Scientist: An aspartate sits in a loop between helices of our target, a Gp15 family bacteriophage protein from Mycoplasmopsis.

The target sequence is: MPLLIDYIQDLDLIVSAFKAQYNISPDMILKLKGKEFIAYLSALSDDTLLSKVITARSLDDSQLSDGYKELKKRFKLNLRANENSASSALVSFAKAMGRKGL

The starting antibody Fv is: VH: QVQLVQSGAEVKKPGASVKVSCKASGYIFLVFAIHWVRQAPGQGLEWMGWISGSSGDTNYAQKFQGRVTMTRDTSISTAYMELSRLRSDDTAVYYCARGLGVINLGIGMLFKYWGQGTLVTVSS VL: DIQMTQSPSSLSASVGDRVTITCRASQSIYILLNWYQQKPGKAPKLLIYAASVLQSGVPSRFSGSGSGTDFTLTISSLQPEDFATYYCQQGYSEPFTFGQGTKVEIK

Predicted starting complex, target first:
Amino acid sequence: MPLLIDYIQDLDLIVSAFKAQYNISPDMILKLKGKEFIAYLSALSDDTLLSKVITARSLDDSQLSDGYKELKKRFKLNLRANENSASSALVSFAKAMGRKGL
Amino acid sequence: QVQLVQSGAEVKKPGASVKVSCKASGYIFLVFAIHWVRQAPGQGLEWMGWISGSSGDTNYAQKFQGRVTMTRDTSISTAYMELSRLRSDDTAVYYCARGLGVINLGIGMLFKYWGQGTLVTVSS
Amino acid sequence: DIQMTQSPSSLSASVGDRVTITCRASQSIYILLNWYQQKPGKAPKLLIYAASVLQSGVPSRFSGSGSGTDFTLTISSLQPEDFATYYCQQGYSEPFTFGQGTKVEIK
Repeated sequence: MPLLIDYIQDLDLIVSAFKAQYNISPDMILKLKGKEFIAYLSALSDDTLLSKVITARSLDDSQLSDGYKELKKRFKLNLRANENSASSALVSFAKAMGRKGL
Repeated sequence: QVQLVQSGAEVKKPGASVKVSCKASGYIFLVFAIHWVRQAPGQGLEWMGWISGSSGDTNYAQKFQGRVTMTRDTSISTAYMELSRLRSDDTAVYYCARGLGVINLGIGMLFKYWGQGTLVTVSS
Repeated sequence: DIQMTQSPSSLSASVGDRVTITCRASQSIYILLNWYQQKPGKAPKLLIYAASVLQSGVPSRFSGSGSGTDFTLTISSLQPEDFATYYCQQGYSEPFTFGQGTKVEIK
């Protein structure tokens, strides 16, 4: 099954969701252990933009409203989203944070 | 707005089966699993299992394995739970609830939306 | 299976009181703890998820805290509509288990 999230490309969506739902800053995210990071991520509300983007990616366009099709187009994944381990996900996120000066 | 509407109350004799329906609306049925949770009179909540809206894959609590069957019909956005070989201690209110769907990481389960419940009474 | 133990089993309190209910998991569930309110004859209603995140539409007098194995639900100023039974539920691993419930009665 293809990945529906890329921790580098989706960095801004992830940071925004953690701030909105948990009031956790990027610095605090980096202090989480890999399993903790995945736990917080997995408990994100379906109301967050990140969750809506993942929903759009998970379905064929025939199943999507125009709004969801636009999200899917705007946030189209590049084909490097193969990292699935909790440790690998957090490392990728940390690299993305370092690049953006977060 | 998300709604889960269940079929009406049932009275059954020991040894019979019951099939409860749960019609979903207000969200993309394929994205989310439907979970079934029961509550015996005056008792707490007991998770029974789930069915994927998209794949129809199921996972049952060990206690119900072999007696429960969960199915769904995506054309009418409806999930079903059938419990066989009923006993008097199966008397309970049976709820359907929408679980998590899109991030399939195998953890983080919560029940945001619930059906109204279906009372199943098993008595001789 | 992860066992969830709530305390107390019941309590009586007055309008305006601060009420605290605790929930203990038999093993670490990180922050994957949810709280539900249930009134007689009604389905459970999600109050708090991920230990501390308030569900939309839930009054701010409800709050949750904890991680790992020990969690609390607090009602800062009890209101007449808050009499109900409260359940914690771990979302970490199947079978998803609930605490036995805490019945809150208003004096």

What surrounds that aspartate?

Colleague: Numbering each chain sequentially, it is Asp46, salt-bridged to VH Arg98 and VH Lys112. Nearby, the VH loops meet Ile38, Ile54 and Leu59, while VL covers Gln21, Tyr22 and the helix around Ala39. Residues without VH or VL are the target's. Every structure and outcome here is a computed prediction, untested by experiment.

Scientist: What happens with VL Ser52 to Asn and VL Ser93 to Asp?

Colleague: The calculation strongly disfavors this candidate, and no reliable pose emerges. Neither serine has a lasting target contact, so the contacts offer no explanation.

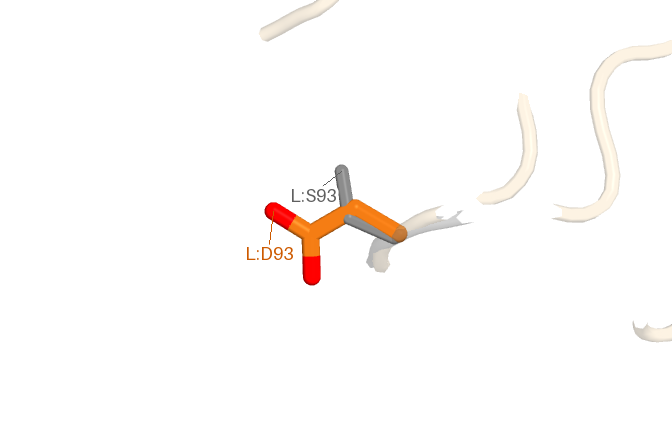
VL Ser93 to Asp, with no target residue nearby; close-ups show old side chains in gray, new ones in orange and target residues in blue. Each close-up shows one of several predicted models, with close polar atoms joined by dashes; the text follows the consensus of the predictions, so the two can differ.

Scientist: And VH Ile103 to Leu with VH Gly108 to Ala?

Colleague: Strongly disfavored, with no dependable pose. In the parent, VH Ile103 rests against Ile54 and VH Gly108 grazes Ser42. Different branching or an added methyl may spoil a close fit.

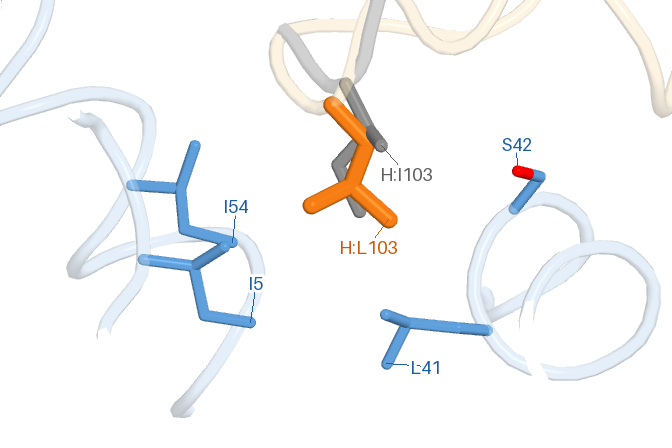
VH Ile103 to Leu, with target Leu41, Ser42 and Ile54.

Scientist: How about VH Phe32 to Leu, VL Ile31 to Asn and VL Val53 to Lys?

Colleague: These are heavily disfavored, and the pose becomes uncertain. The original residues lie against Asp46, Tyr40, and Gln21 with Tyr22, respectively. Polar replacements plausibly cover those tyrosines less well.

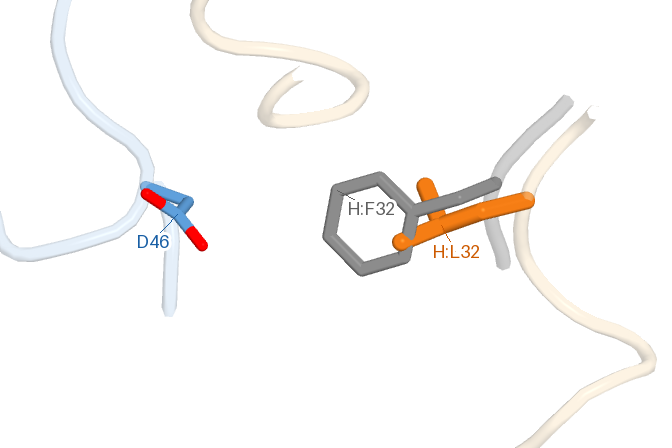
VH Phe32 to Leu, with target Asp46.

Scientist: What of VH Leu110 to Ala with VL Ser52 to Asn?

Colleague: The calculation favors this candidate, which becomes the parent. Neither position holds a steady contact before or after, but the pose shifts. VH Leu100 gains contact with Ser45 and a backbone-to-backbone hydrogen bond with Asp46, and VH Val102 reaches Ser51. The benefit looks indirect.

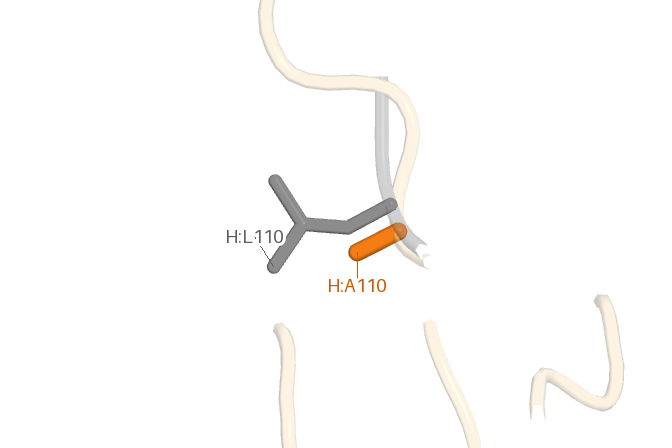
VH Leu110 to Ala, with no target residue nearby.

Scientist: Next, VH Arg98 to Tyr and VL Tyr30 to Asp?

Colleague: They are strongly disfavored, leaving no trustworthy pose. Tyrosine cannot replace the salt bridge from VH Arg98 to Asp46. VL Tyr30 lies along Lys35 and Glu36, and the glutamate might repel an aspartate.

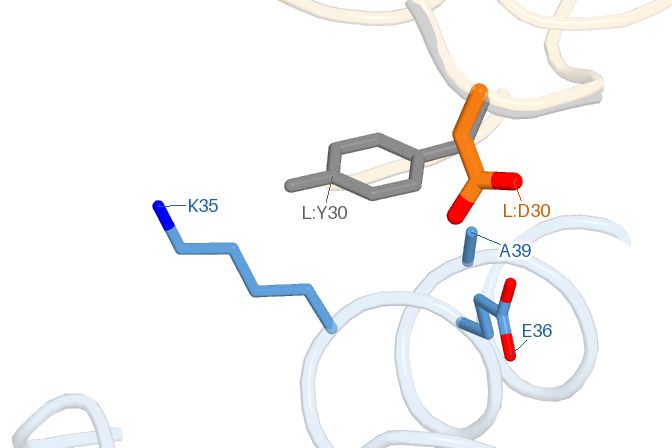
VL Tyr30 to Asp, with target Lys35, Glu36 and Ala39.

Scientist: What about VH Ile107 to Leu and VL Ile31 to Tyr?

Colleague: Again heavily disfavored, without a credible pose. VH Ile107 normally meets Ile38 and Ser42, and VL Ile31 meets Ala39 and Tyr40. Both replacements keep hydrophobic surface, so shape may be the difficulty.

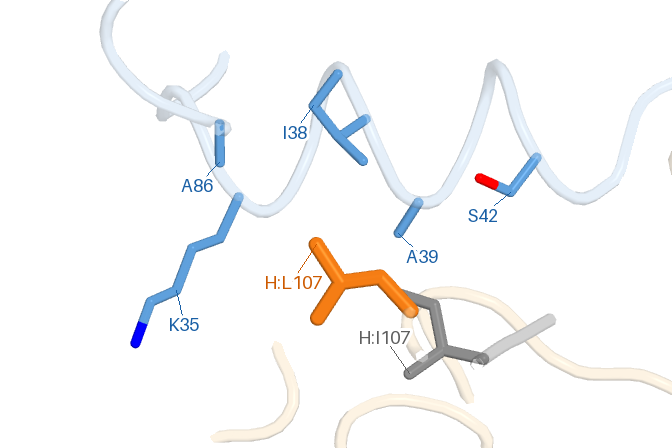
VH Ile107 to Leu, with target Ile38, Ala39 and Ser42.

Scientist: And VH Ser52 to Asn with VH Met109 to Phe?

Colleague: This pair is favored and carried forward. Neither position engages the target steadily in either form, though VH Leu105 gains contact with Ser42, perhaps through a small loop adjustment.

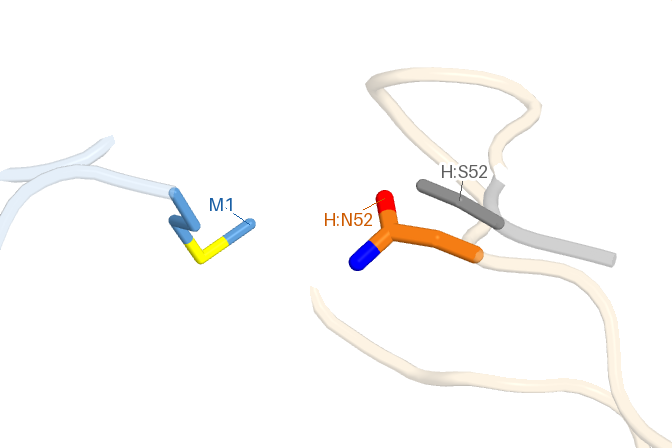
VH Ser52 to Asn, with target Met1.

Scientist: How do VH Leu30 to Thr and VH Leu105 to Pro fare?

Colleague: The calculation disfavors them by a wide margin. VH Leu30 leans on Leu59, whereas threonine only brushes Leu59 and Gln63. Proline gives up the hold of VH Leu105 on Ile38 and Ser42. Lost hydrophobic contact is a likely cost.

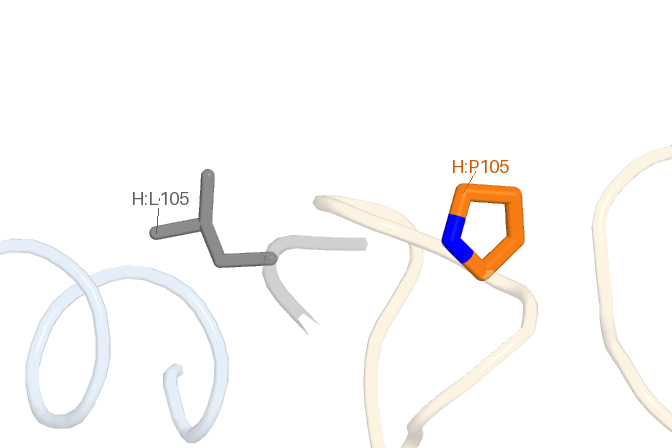
VH Leu105 to Pro, with no target residue close enough to draw.

Scientist: Consider VH Leu30 to Glu, VH Ile107 to Val and VL Tyr49 to Leu.

Colleague: That candidate is strongly disfavored. The glutamate loses Leu59, the valine loses Ser42, and the leucine keeps Gln21 but drops Ser45. The pose moves, and although VH Leu105 finds Leu44 and Ile54, VH Val102 leaves Ile54 and VH Ile103 leaves Leu41.

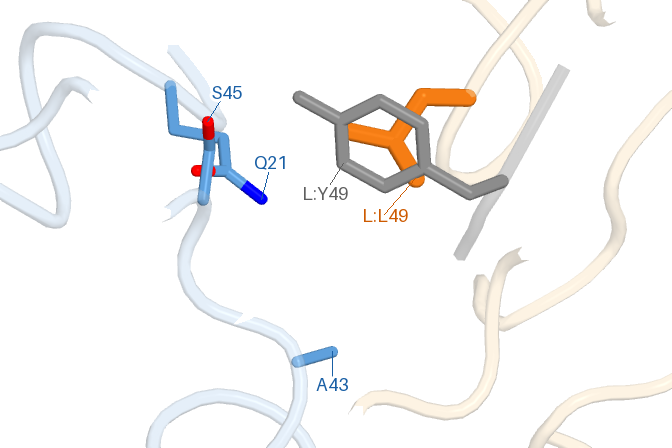
VL Tyr49 to Leu, with target Gln21, Ala43 and Ser45.

Scientist: What about VL Tyr30 to Ser and VL Leu32 to Phe?

Colleague: Heavily disfavored by the calculation. Phenylalanine retains the contact with Ala39, but serine loses Lys35 and Glu36, probably for lack of reach. The pose shifts, and VH Lys112 loses a hydrogen bond to Ser45.

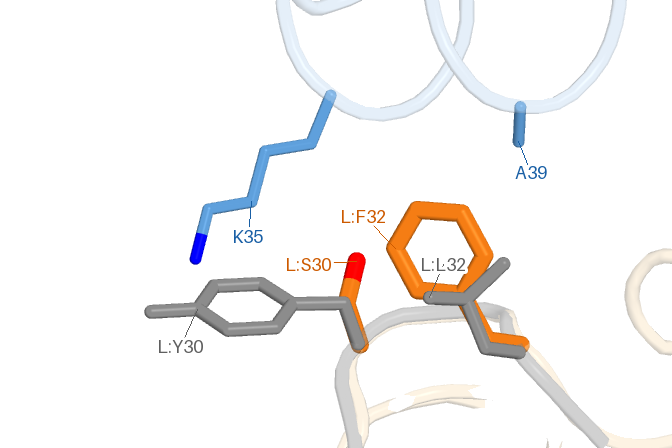
VL Leu32 to Phe and VL Tyr30 to Ser, with target Lys35 and Ala39.

Scientist: And VH Asn52 to Ser, VH Leu100 to Arg and VH Phe109 to Met?

Colleague: The trio is strongly disfavored. The two reversions involve no steady contacts. Arginine hydrogen-bonds to the Ala43 backbone, but gives up the leucine's fit against Ala43 and Ser45 and its backbone bond with Asp46, which seems a poor exchange.

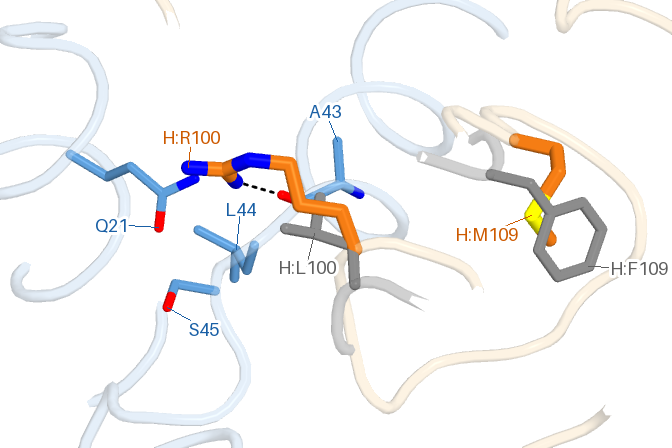
VH Leu100 to Arg and VH Phe109 to Met, with target Gln21, Ala43, Leu44 and Ser45.

Scientist: What follows from VH Leu105 to Tyr and VL Leu32 to Val?

Colleague: The calculation disfavors them. Tyrosine keeps Ile38 but loses Ser42, and the shorter valine only skims Ala39. VL Tyr49 gains contacts, apparently too little to offset losses that include the backbone bond from VH Leu100 to Asp46.

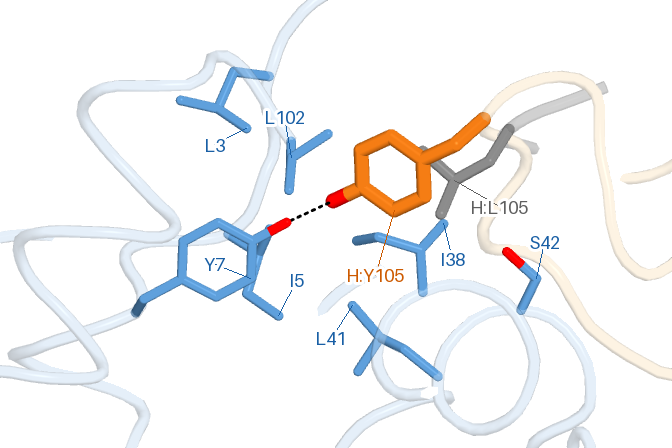
VH Leu105 to Tyr, with target Ile38, Leu41 and Ser42.

Scientist: How about VH Leu30 to Trp with VH Leu100 to Asn?

Colleague: They are disfavored. Tryptophan keeps Leu59 and adds Gln63. Asparagine preserves the backbone bond with Asp46 but loses Ala43 and Ser45, suggesting that the leucine side chain matters too. VH Leu105 and VH Ile107 also leave Ser42.

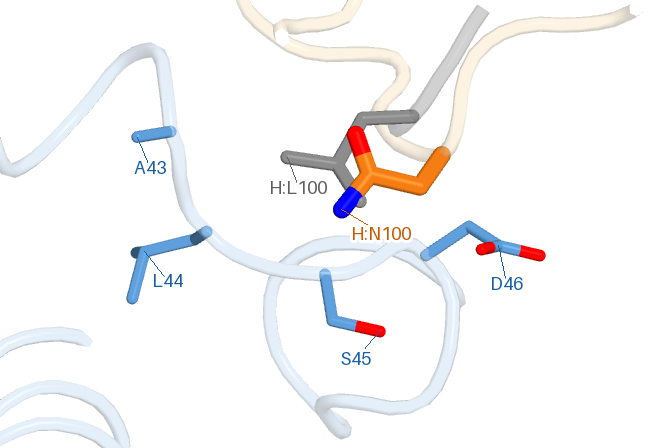
VH Leu100 to Asn, with target Ala43, Ser45 and Asp46.

Scientist: And VH Leu100 to Pro with VL Val53 to Thr?

Colleague: This candidate is disfavored by a large margin. Proline, which has no backbone NH and constrains the loop, keeps none of the leucine's contacts. Threonine loses Tyr22 and hardly reaches Gln21, and the pose shifts.

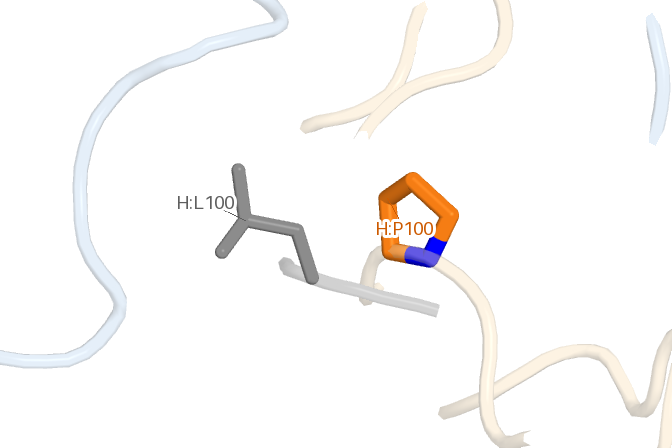
VH Leu100 to Pro, with no target residue close enough to draw.

Scientist: What about VL Tyr30 to Thr and VL Leu32 to Ile?

Colleague: The pair is disfavored. Isoleucine still meets Ala39, but threonine abandons Lys35 and Glu36 for a glancing touch on Ala39. In the shifted pose, VH Ile103 loses Leu41 and Leu44. The tyrosine ring may help position the whole Fv.

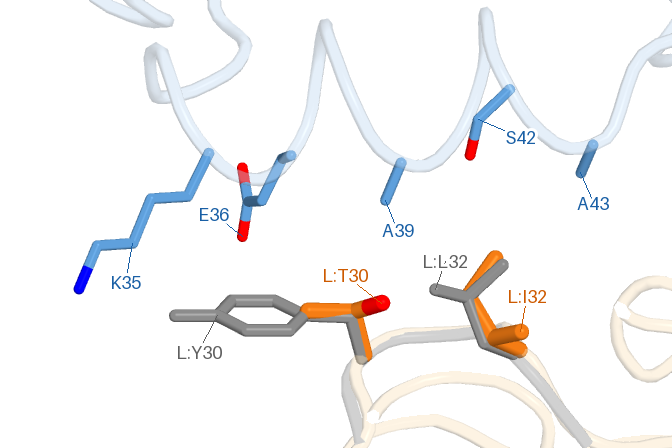
VL Leu32 to Ile and VL Tyr30 to Thr, with target Lys35, Glu36 and Ala39.

Scientist: How do VH Gly99 to Asn, VH Phe109 to Met and VL Phe96 to Trp fare?

Colleague: The calculation favors them, giving a new parent. None of these positions has a steady target contact before or after, so the contacts leave the gain unexplained. Better internal support for the loops is one possibility.

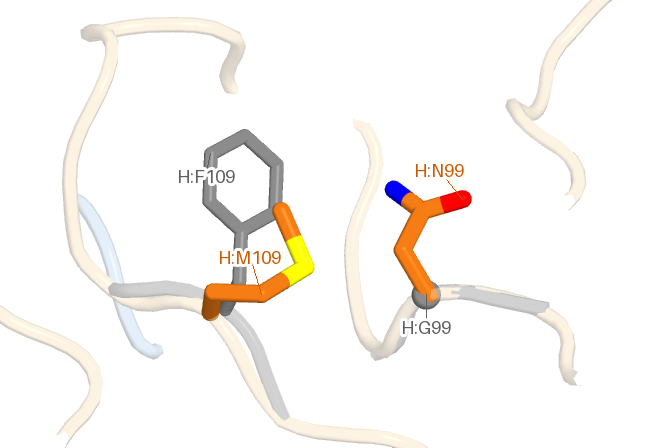
VH Gly99 to Asn and VH Phe109 to Met, with no target residue nearby.

Scientist: And VH Gly101 to Trp with VH Val102 to Leu?

Colleague: Strongly disfavored, with no convincing pose. VH Gly101 passes lightly over Leu44, Ser45 and Asp46, while VH Val102 sits against Ser51 and Ile54. There is probably no room for the added bulk.

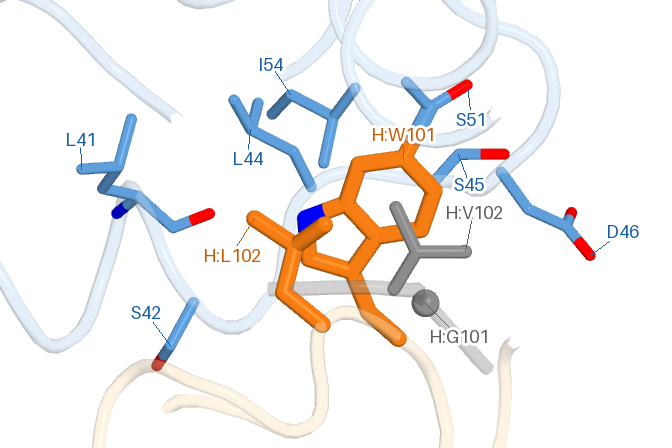
VH Gly101 to Trp and VH Val102 to Leu, with target Leu44, Ser45, Asp46, Ser51 and Ile54.

Scientist: What of VH Ile107 to Leu with VH Gly108 to Asp?

Colleague: The calculation disfavors it. Leucine keeps Ile38 but loses Ser42, while aspartate presses against Ser42 and Ala43, which glycine only brushes. It may crowd the helix, since VH Leu105 loses Leu41 and VL Ile31 loses Ala39.

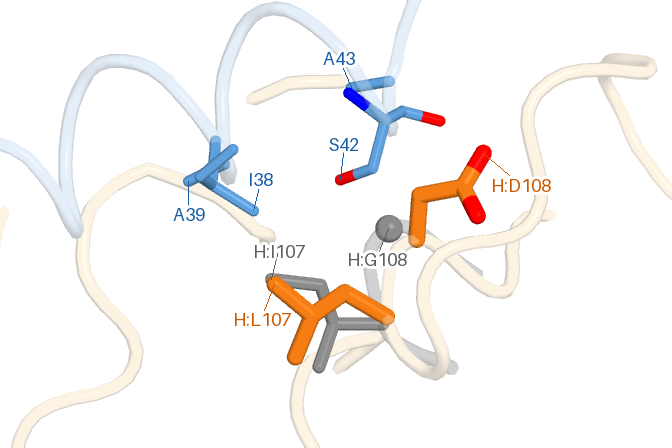
VH Ile107 to Leu and VH Gly108 to Asp, with target Ile38, Ala39, Ser42 and Ala43.

Scientist: Which design comes out best overall?

Colleague: The one carrying VH Ser52 to Asn, VH Gly99 to Asn, VH Leu110 to Ala, VL Ser52 to Asn and VL Phe96 to Trp, with VH Met109 restored. It is strongly favored over the start, and its predicted interface is confident.

Its sequence is: VH: QVQLVQSGAEVKKPGASVKVSCKASGYIFLVFAIHWVRQAPGQGLEWMGWINGSSGDTNYAQKFQGRVTMTRDTSISTAYMELSRLRSDDTAVYYCARNLGVINLGIGMAFKYWGQGTLVTVSS VL: DIQMTQSPSSLSASVGDRVTITCRASQSIYILLNWYQQKPGKAPKLLIYAANVLQSGVPSRFSGSGSGTDFTLTISSLQPEDFATYYCQQGYSEPWTFGQGTKVEIK

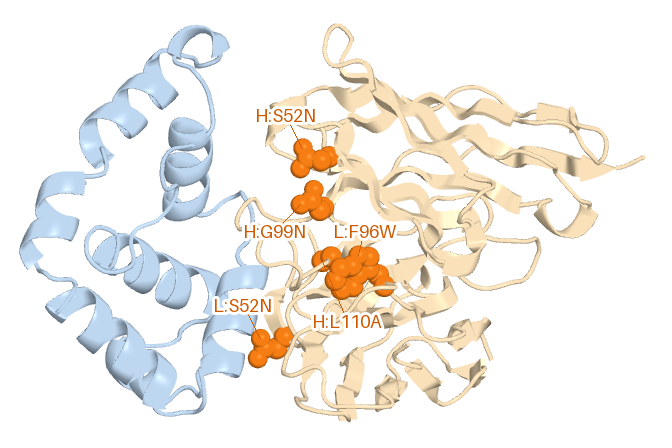
The final complex, with the target in pale blue, the binder in pale orange and side chains that differ from the start as orange spheres.

Scientist: So what does this target want from a binder?

Colleague: The predictions favor positive charges at VH 98 and VH 112 facing Asp46 and Asp47, with VH Leu100 lying along the same loop. They favor aliphatic side chains at VH 102, 103, 105 and 107 against Ile38, Leu41, Ser42 and Ile54, and hydrophobic cover for Leu59 from VH 28, 30 and 31. On VL, they favor tyrosines at 30 and 49, and aliphatic residues at 31, 32 and 53 near Ala39, Tyr40 and Tyr22.

They argue against enlarging the glycines at VH 101 and 108, putting proline at VH 100 or 105, and shortening hydrophobic contacts or making them polar. The gains all come from positions without steady target contacts. Since every candidate combines edits, these preferences for individual positions remain inferences.